# Designing a minibinder for a DUF669 protein

The target is a DUF669 domain-containing protein from Aerococcus christensenii.

Target sequence: MATLSELVNKTLENFDPKKDKIATQNNGLPTGQYDVVVNGVAFHVYESGYECISVDLKVIGGDYDGQHEFINWNVDPEYTTKSGEKFSEKYKGLFDKAIRTVLKFACVTEIDINSLNWTDQVELAESLQPAKGKQFVLSVTKEPNKNGKIYPDYEFISYDDEVPF

Starting binder sequence: GEVEFESADEAFEFLMQYPGGFSPAEAEKIYRQMKGEDPETLNKIVEVFLESDEDSAEELRREVEKIIREQ

Predicted starting complex, target first:
């Protein structure tokens, strides 16, 4: 049985009490801007049958250093929702936004947009693999809307996208 | 509630449009908590995720468990 001293020393191997938050659980980042590195991009099929591309972003530095934020995209126009409707029709706004988001993600990770394979989500995820290891600024908005509901929103900002004026 | 779900599959599909921060493994745990619940319970669960400013997936899953136990 480890002593309390041994347990504390183990904690200090990966916890900086001057920099790290007490609760560093991986629920997600609050509203703010974060330097991130792409840890991975993968196509995933859930037990429910829902499918999406999941992007794993890892924060570099600051109060949330080492924390992961996962972003999911469904860009399959043929995906049929559980209510029997096409996803691209039932959730048209989110579907169109997901396409724009993938394109911006490719740009900030320096992937040639023409190299993206839109045949299906498996092929798209494969064509996004060069993003791994790339860094950019993730802007996170998690504020209540007019109805009191919180819907996370993300922007991807390249370090080179500064406008002088 | 304004949003109603007939099944956990439908509720999970809806949540996956909006929640950020959850890994695929954490999302699977949430789905498994919802399996077999009636529409009224599913609506309460979704409302927790949409209205919560909790920064911990574990705390959110505990709130979900509490809702389910109250059935």
């Amino acid at each position: 049985m480890a002593t309390l001293s041994e347990l504390v020393n183990k904690t200090l191997e990966n916890f900086d009490p001057k920099k790290d938050k007490i609760a560093t659980q991986n629920n997600g980042l609050p509203t703010g801007q974060y330097d991130v590195v792409v840890n991975g991009v993968a196509f995933h099929v859930y037990e429910s049958g829902y499918e999406c591309i999941s992007v794993d972003l890892k924060v570099i530095g600051g109060d949330y250093d080492g924390q992961h934020e996962f972003i999911n995209w469904n860009v399959d126009p043929e995906y049929t929702t559980k209510s029997g409707e096409k996803f691209s029709e039932k959730y048209k706004g989110l579907f169109d936004k997901a396409i724009r988001t993938v394109l911006k993600f490719a740009c900030v990770t320096e992937i040639d947009i023409n190299s993206l394979n839109w045949t299906d989500q498996v092929e798209l995820a494969e064509s996004l693999q060069p993003a791994k290891g790339k860094q950019f600024v993730l802007s996170v908005t998690k504020e209540p809307n007019k109805n009191g509901k919180i819907y996370p929103d993300y922007e991807f900002i390249s370090y080179d996208d500064e406008v002088p004026f | 509630g304004e949003v109603e779900f007939e099944s956990a599959d439908e509720a999970f599909e809806f949540l996956m449009q909006y929640p950020g921060g959850f890994s695929p493994a954490e999302a699977e745990k949430i789905y498994r908590q919802m399996k077999g619940e009636d529409p009224e319970t599913l609506n309460k669960i979704v409302e927790v995720f949409l209205e919560s400013d909790e920064d911990s997936a574990e705390e959110l899953r505990r709130e979900v468990e509490k809702i389910i136990r109250e059935q």

All structures and binding outcomes described here are predicted by computation, not measured in a laboratory.

## 1. E13D, E26Q and D53G

The binder's E13 rests against target Y50, T81 and K82 and hydrogen-bonds to Y79 and the K82 backbone. What happens when E13D shortens it, alongside the peripheral mutations E26Q and D53G?

By the model, this candidate is far less likely to bind than the starting design, which stays in place. No reliable bound structure emerges, so the contacts cannot show which mutation is responsible.

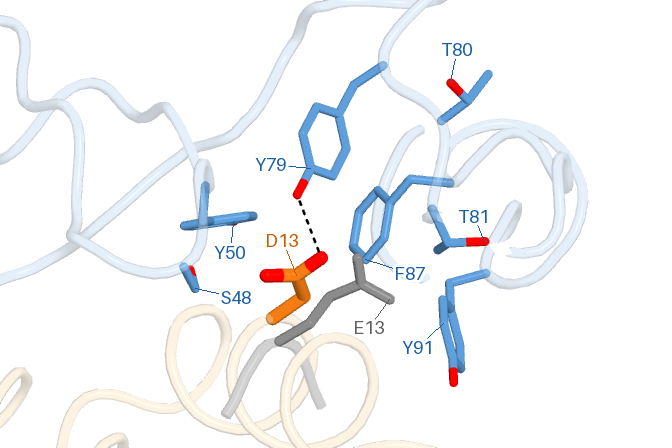
E13D near target Y50, Y79 and T81, with the old side chain gray, the new one orange and target residues blue. Dashes in these pictures mark polar contacts in a single prediction; only those that persist from model to model count as bonds in the text.

## 2. F12M, Y18W and E28R

Binder F12 lies on target Y46, S48 and Y50, binder Y18 on L94 and Y151, and binder E28 on Y46 and E47. How do F12M, Y18W and E28R fare?

Binding becomes much less likely in the model, with no dependable placement. Arginine might seem a natural partner for the target's acidic E47, but this combination shows no benefit.

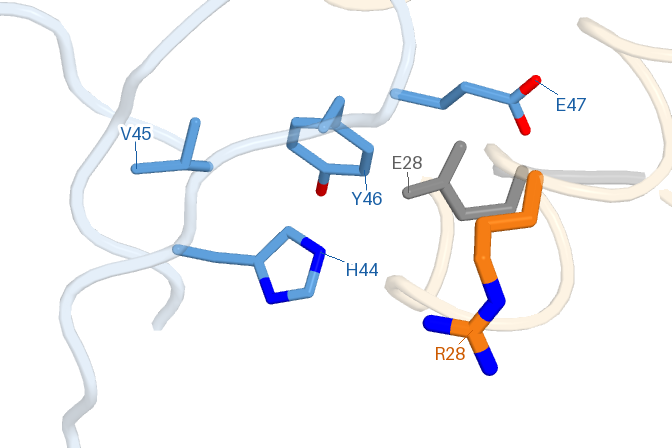
E28R near target Y46 and E47, with the candidate laid onto the earlier pose.

## 3. F12H and Y31W

What if F12H puts a more polar ring against target Y46, S48 and Y50, while Y31W enlarges the ring beside target E47 and S48?

The model finds the candidate less likely to bind. The binder shifts, with its W31 meeting target Y46 and its H12 only grazing Y50, Y79 and K82. Histidine may fill this aromatic patch less well than phenylalanine, though either mutation could cause the shift.

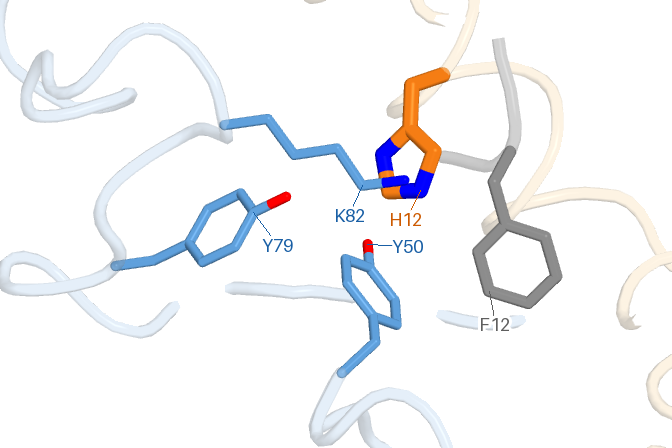
F12H near target Y50, Y79 and K82, with the old binder laid onto the new pose.

## 4. G21I and E51K

The binder's loop residue G21 shares a backbone hydrogen bond with target F70, and its E51 forms a salt bridge with target K149. What follows from G21I and E51K?

Predicted binding is less likely. Binder I21 lies against target G28, the F70 bond passes to binder G20, and the salt bridge disappears. Both a loop distorted by a branched side chain and a reversed charge are plausible costs.

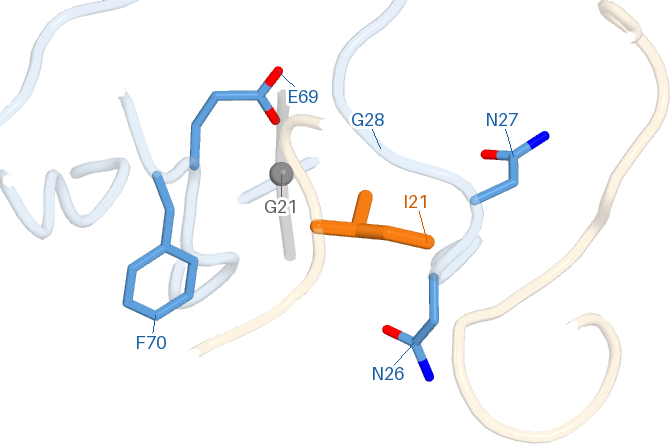
G21I near target N27, G28 and F70.

## 5. E10F, E28L and E58K

Binder E10 touches target K82, E28 hydrogen-bonds to the target's E47 backbone, and E58 has no lasting partner. What does replacing these acids through E10F, E28L and E58K do?

The candidate is far less likely to bind, by the model, and cannot be placed with confidence. Leucine's side chain cannot make that hydrogen bond, which may contribute.

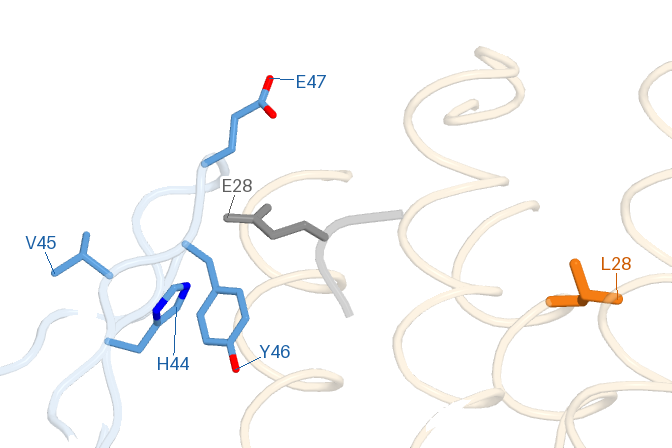
E28L near target Y46 and E47, with the candidate superimposed on the earlier pose.

## 6. D9S and E28Q

How about two mutations that stay polar, D9S where the binder touches target K82 and E28Q where it meets target Y46 and E47?

The computed chance of binding falls sharply, and the pose is uncertain. Glutamine removes a like charge beside target E47, but any relief appears insufficient here.

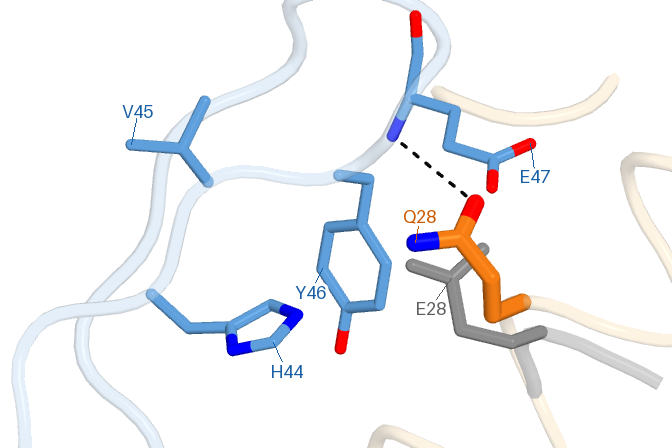
E28Q beside target H44, Y46 and E47.

## 7. E10Q, M16F and Y31R

Binder M16 nestles against target Y46, Y50 and N72. What comes of M16F, together with E10Q beside target K82 and Y31R beside target E47 and S48?

The model rates binding far less likely and settles on no arrangement. A rigid ring may fit poorly where flexible methionine sits, but M16F is not tested alone.

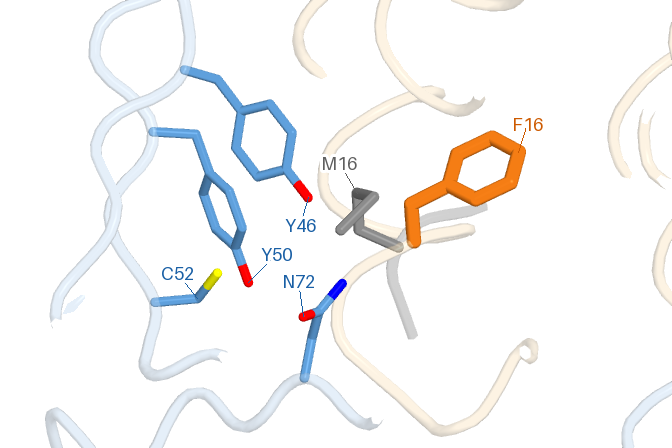
M16F near target Y46, Y50 and N72.

## 8. E26T and L50G

In the binder's third helix, L50 leans on target Y151 and makes a backbone hydrogen bond with I150, while binder E26 has no regular contact. Where do E26T and L50G lead?

They leave the design much less likely to bind, by the model. Glycine keeps the backbone bond but loses the Y151 contact, suggesting that leucine's hydrophobic bulk matters. Glycine may also loosen the helix.

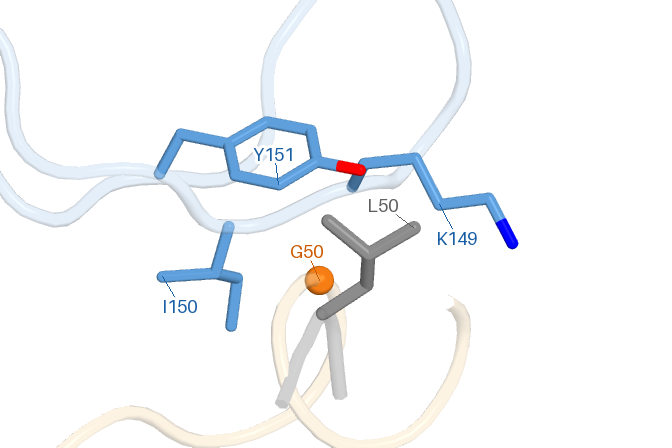
L50G beside target K149, I150 and Y151.

## 9. K35Y, E51D and E54P

Salt bridges join binder K35 to target E47 and binder E51 to target K149, while binder E54 lacks a steady partner. What is the effect of K35Y, E51D and E54P?

Modelled binding is far less likely, and no trustworthy complex forms. Tyrosine cannot keep a salt bridge and proline restricts its loop, so either could contribute.

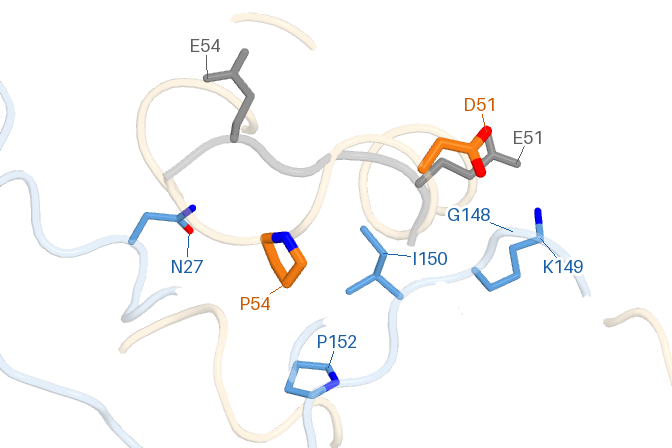
E51D and E54P with target N27, K149 and I150, the candidate laid onto the earlier pose.

## 10. S23F and E54R

The binder's small S23 sits against target F70. How does the design respond to S23F, plus E54R at a loop position without lasting contacts?

It is much less likely to bind, according to the model, and its placement is unreliable. Phenylalanine might crowd the loop, though the charge reversal could also matter.

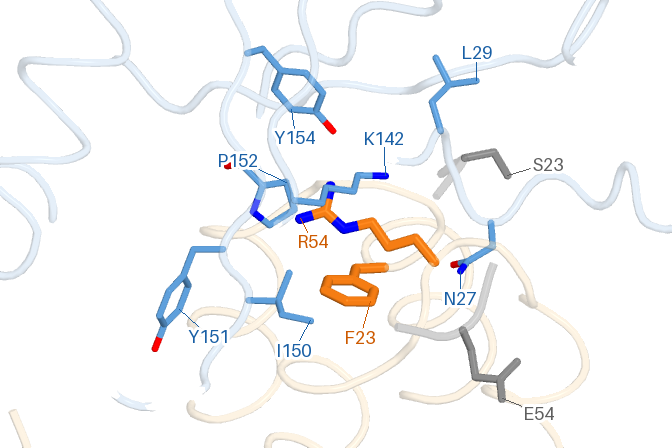
E54R and S23F with target N27, K142 and Y151, the candidate overlaid on the earlier pose.

## 11. E13R, Q17G and G21M

Binder E13, Q17 and G21 hydrogen-bond to target Y79, Y50 and F70, respectively, and Q17 also touches target F87, Y91 and L94. What do E13R, Q17G and G21M bring?

Binding is predicted to be far less likely, with no convincing pose. Disturbing several hydrogen-bonding positions at once probably removes too much of the interface.

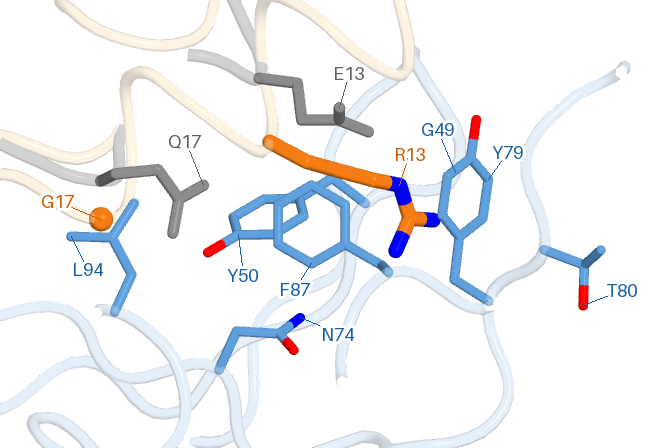
E13R and Q17G near target Y50, Y79, F87 and L94.

## 12. E28D, I30L and L50E

Suppose E28D shortens the acid beside target Y46 and E47, I30L alters a residue without regular contacts, and L50E replaces the leucine on target Y151. Which way does the prediction move?

The candidate is less likely to bind, by the model. Binder E50 gains a salt bridge to target K149 but leaves Y151, and binder K35 loses its bridge to target E47. The new charge pair apparently does not cover the losses.

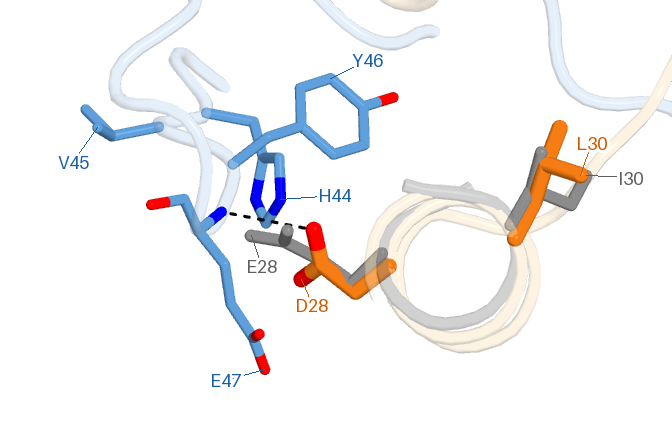
E28D and I30L with target H44, Y46 and E47.

## 13. E26A and E28D

What if E28D, beside target Y46 and E47, comes with E26A, at a position with no consistent partner?

The model makes binding far less likely. Binder D28 keeps the hydrogen bond to the target's E47 backbone but no longer rests on Y46, and the binder's K35 salt bridge goes. These changes do not readily explain so large a drop.

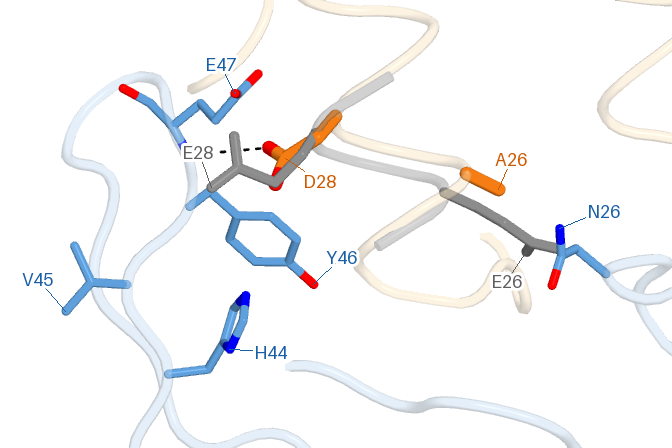
E28D and E26A near target N26, Y46 and E47.

## 14. P19Y, E28Q and E47T

Binder P19 brushes target N72, binder E28 meets target Y46 and E47, and the binder's own E47 skims target K149. How do P19Y, E28Q and E47T compare?

This candidate is less likely to bind in the model. Its Y19 reaches target P152 and its Q28 hydrogen-bonds to target E47, but its first helix loses contacts with target S48, T81 and the K82 backbone. Those losses may outweigh the gains.

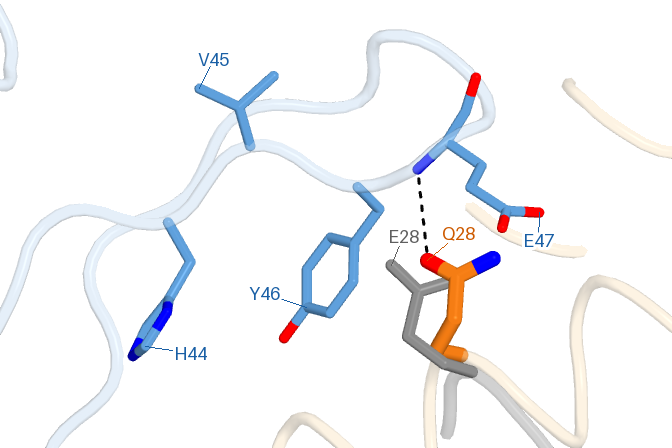
E28Q near target V45, Y46 and E47.

## 15. E13D and Y18L

Binder E13 reaches target Y50, Y79, T81 and K82, while binder Y18 covers target L94 and Y151. What results from pairing E13D with Y18L?

By the model, the candidate is more likely to bind, and it becomes the best design so far. Binder D13 hydrogen-bonds to target S48 and Y79 and touches Y50 and F87. L18 keeps tyrosine's partners, and binder F5 and E10 gain target Y91.

The smaller side chains may seat the first helix better. E13D also appears in the unfavorable first candidate, so the accompanying mutations matter.

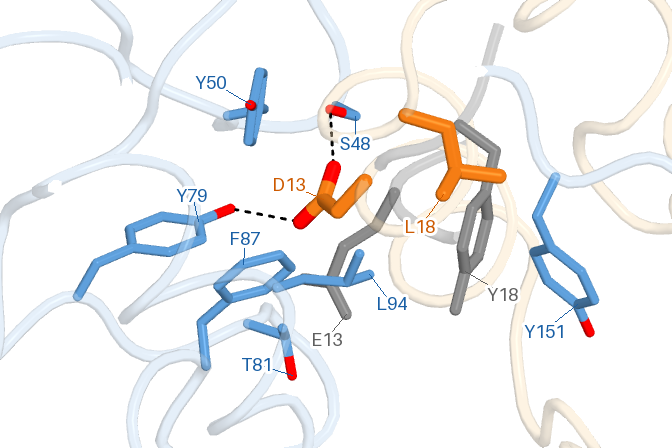
E13D and Y18L near target S48, Y79, L94 and Y151.

## 16. D13N and S56H

Binder D13 now bonds to target S48 and Y79, and binder S56 just reaches target N27. What happens with D13N and S56H?

The model judges binding far less likely than for the best design so far and gives no secure placement. Neutral asparagine may accept hydrogen bonds from those hydroxyls less well, although S56H could share the blame.

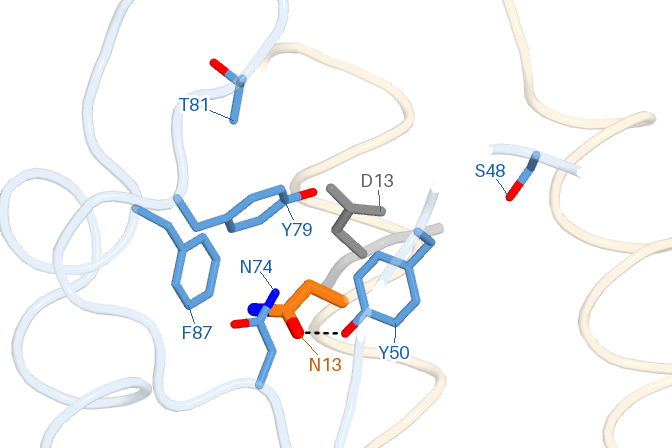
D13N near target S48, Y50 and Y79.

## 17. F5V, E28D and E51D

In the design carrying E13D and Y18L, binder F5 touches target Y91, E28 meets target Y46 and E47, and E51 lies against target K149. What does trimming them through F5V, E28D and E51D do?

Predicted binding becomes more likely, and all three mutations are carried forward. Binder D51 forms a salt bridge with target K149, D28 keeps its bond to the target's E47 backbone, and V5 only grazes target Y91. Binder K35 loses its bridge, but D9 gains hydrogen bonds to target T81 and the K82 and S83 backbones.

E28D and E51D both occur in unfavorable candidates too, so the gain may reflect how the whole binder settles.

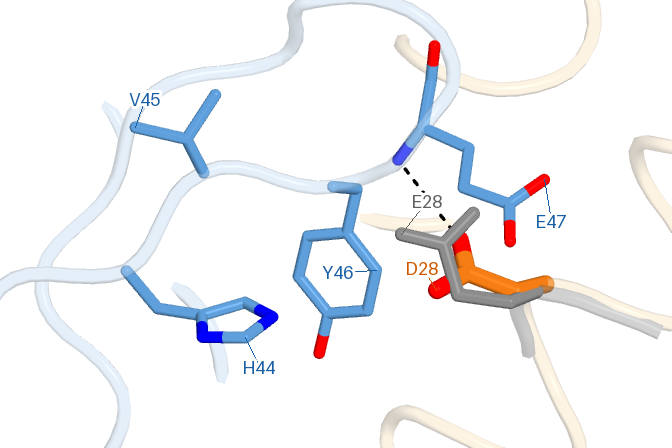
E28D beside target H44, Y46 and E47.

## 18. D13E and G21A

With binder D13 bonded to target S48 and Y79, and binder G21 to the backbone of target F70, how do D13E and G21A fare?

The candidate is far less likely to bind, by the model, and is set aside. Binder E13 keeps target Y79 but loses S48 and F87. A21 bonds through its backbone to target N26, and the F70 bond moves to binder G20, as it does with G21I. That repetition suggests a side chain here displaces the loop.

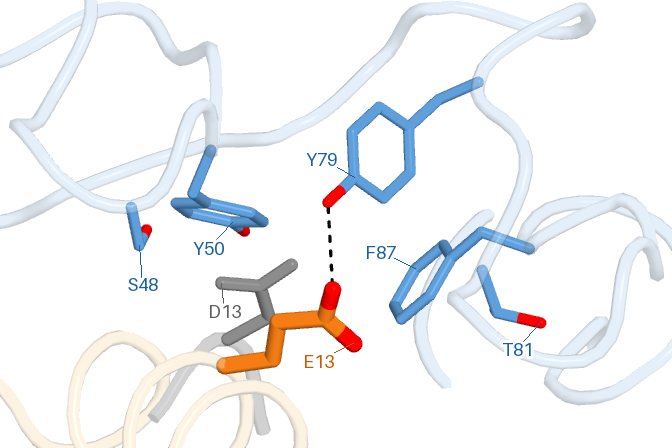
D13E near target S48, Y79 and F87.

## The final design and what the target wants

The best design overall is candidate 17, which carries F5V, E13D, Y18L, E28D and E51D. By the model, it is far more likely to bind than the starting design, and its interface is predicted with confidence.

Final binder sequence: GEVEVESADEAFDFLMQLPGGFSPAEADKIYRQMKGEDPETLNKIVEVFLDSDEDSAEELRREVEKIIREQ

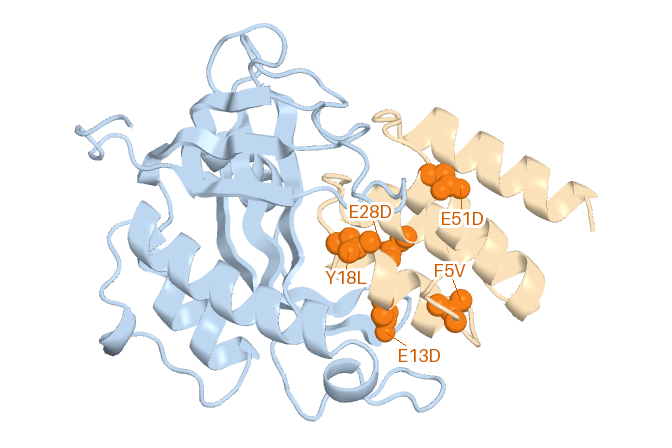
The final complex, with the target pale blue, the binder pale orange and side chains that differ from the start as orange spheres.

Every candidate combines mutations, so preferences at single positions are inferences. The predictions favor a first helix that pairs hydrophobic packing with well-placed polar groups. Binder F12 and M16 cover target Y46, and binder F14 covers Y91 and L94. Short acids at binder positions 9 and 13 hydrogen-bond to the target's T81–S83 loop and to S48 and Y79, respectively, while binder Q17 bonds to target Y50.

Elsewhere, they favor leucines at binder positions 18 and 50 against target Y151, glycine at 21 for the backbone bond to target F70, and an acid at 51 facing target K149. An acid also suits position 28, where it bonds to the target's E47 backbone despite the nearby like charge.

The predictions disfavor combinations that add a side chain at binder position 21, enlarge 16 or 23, replace F12, Y31 or L50, or remove the negative charge at 13 or 28.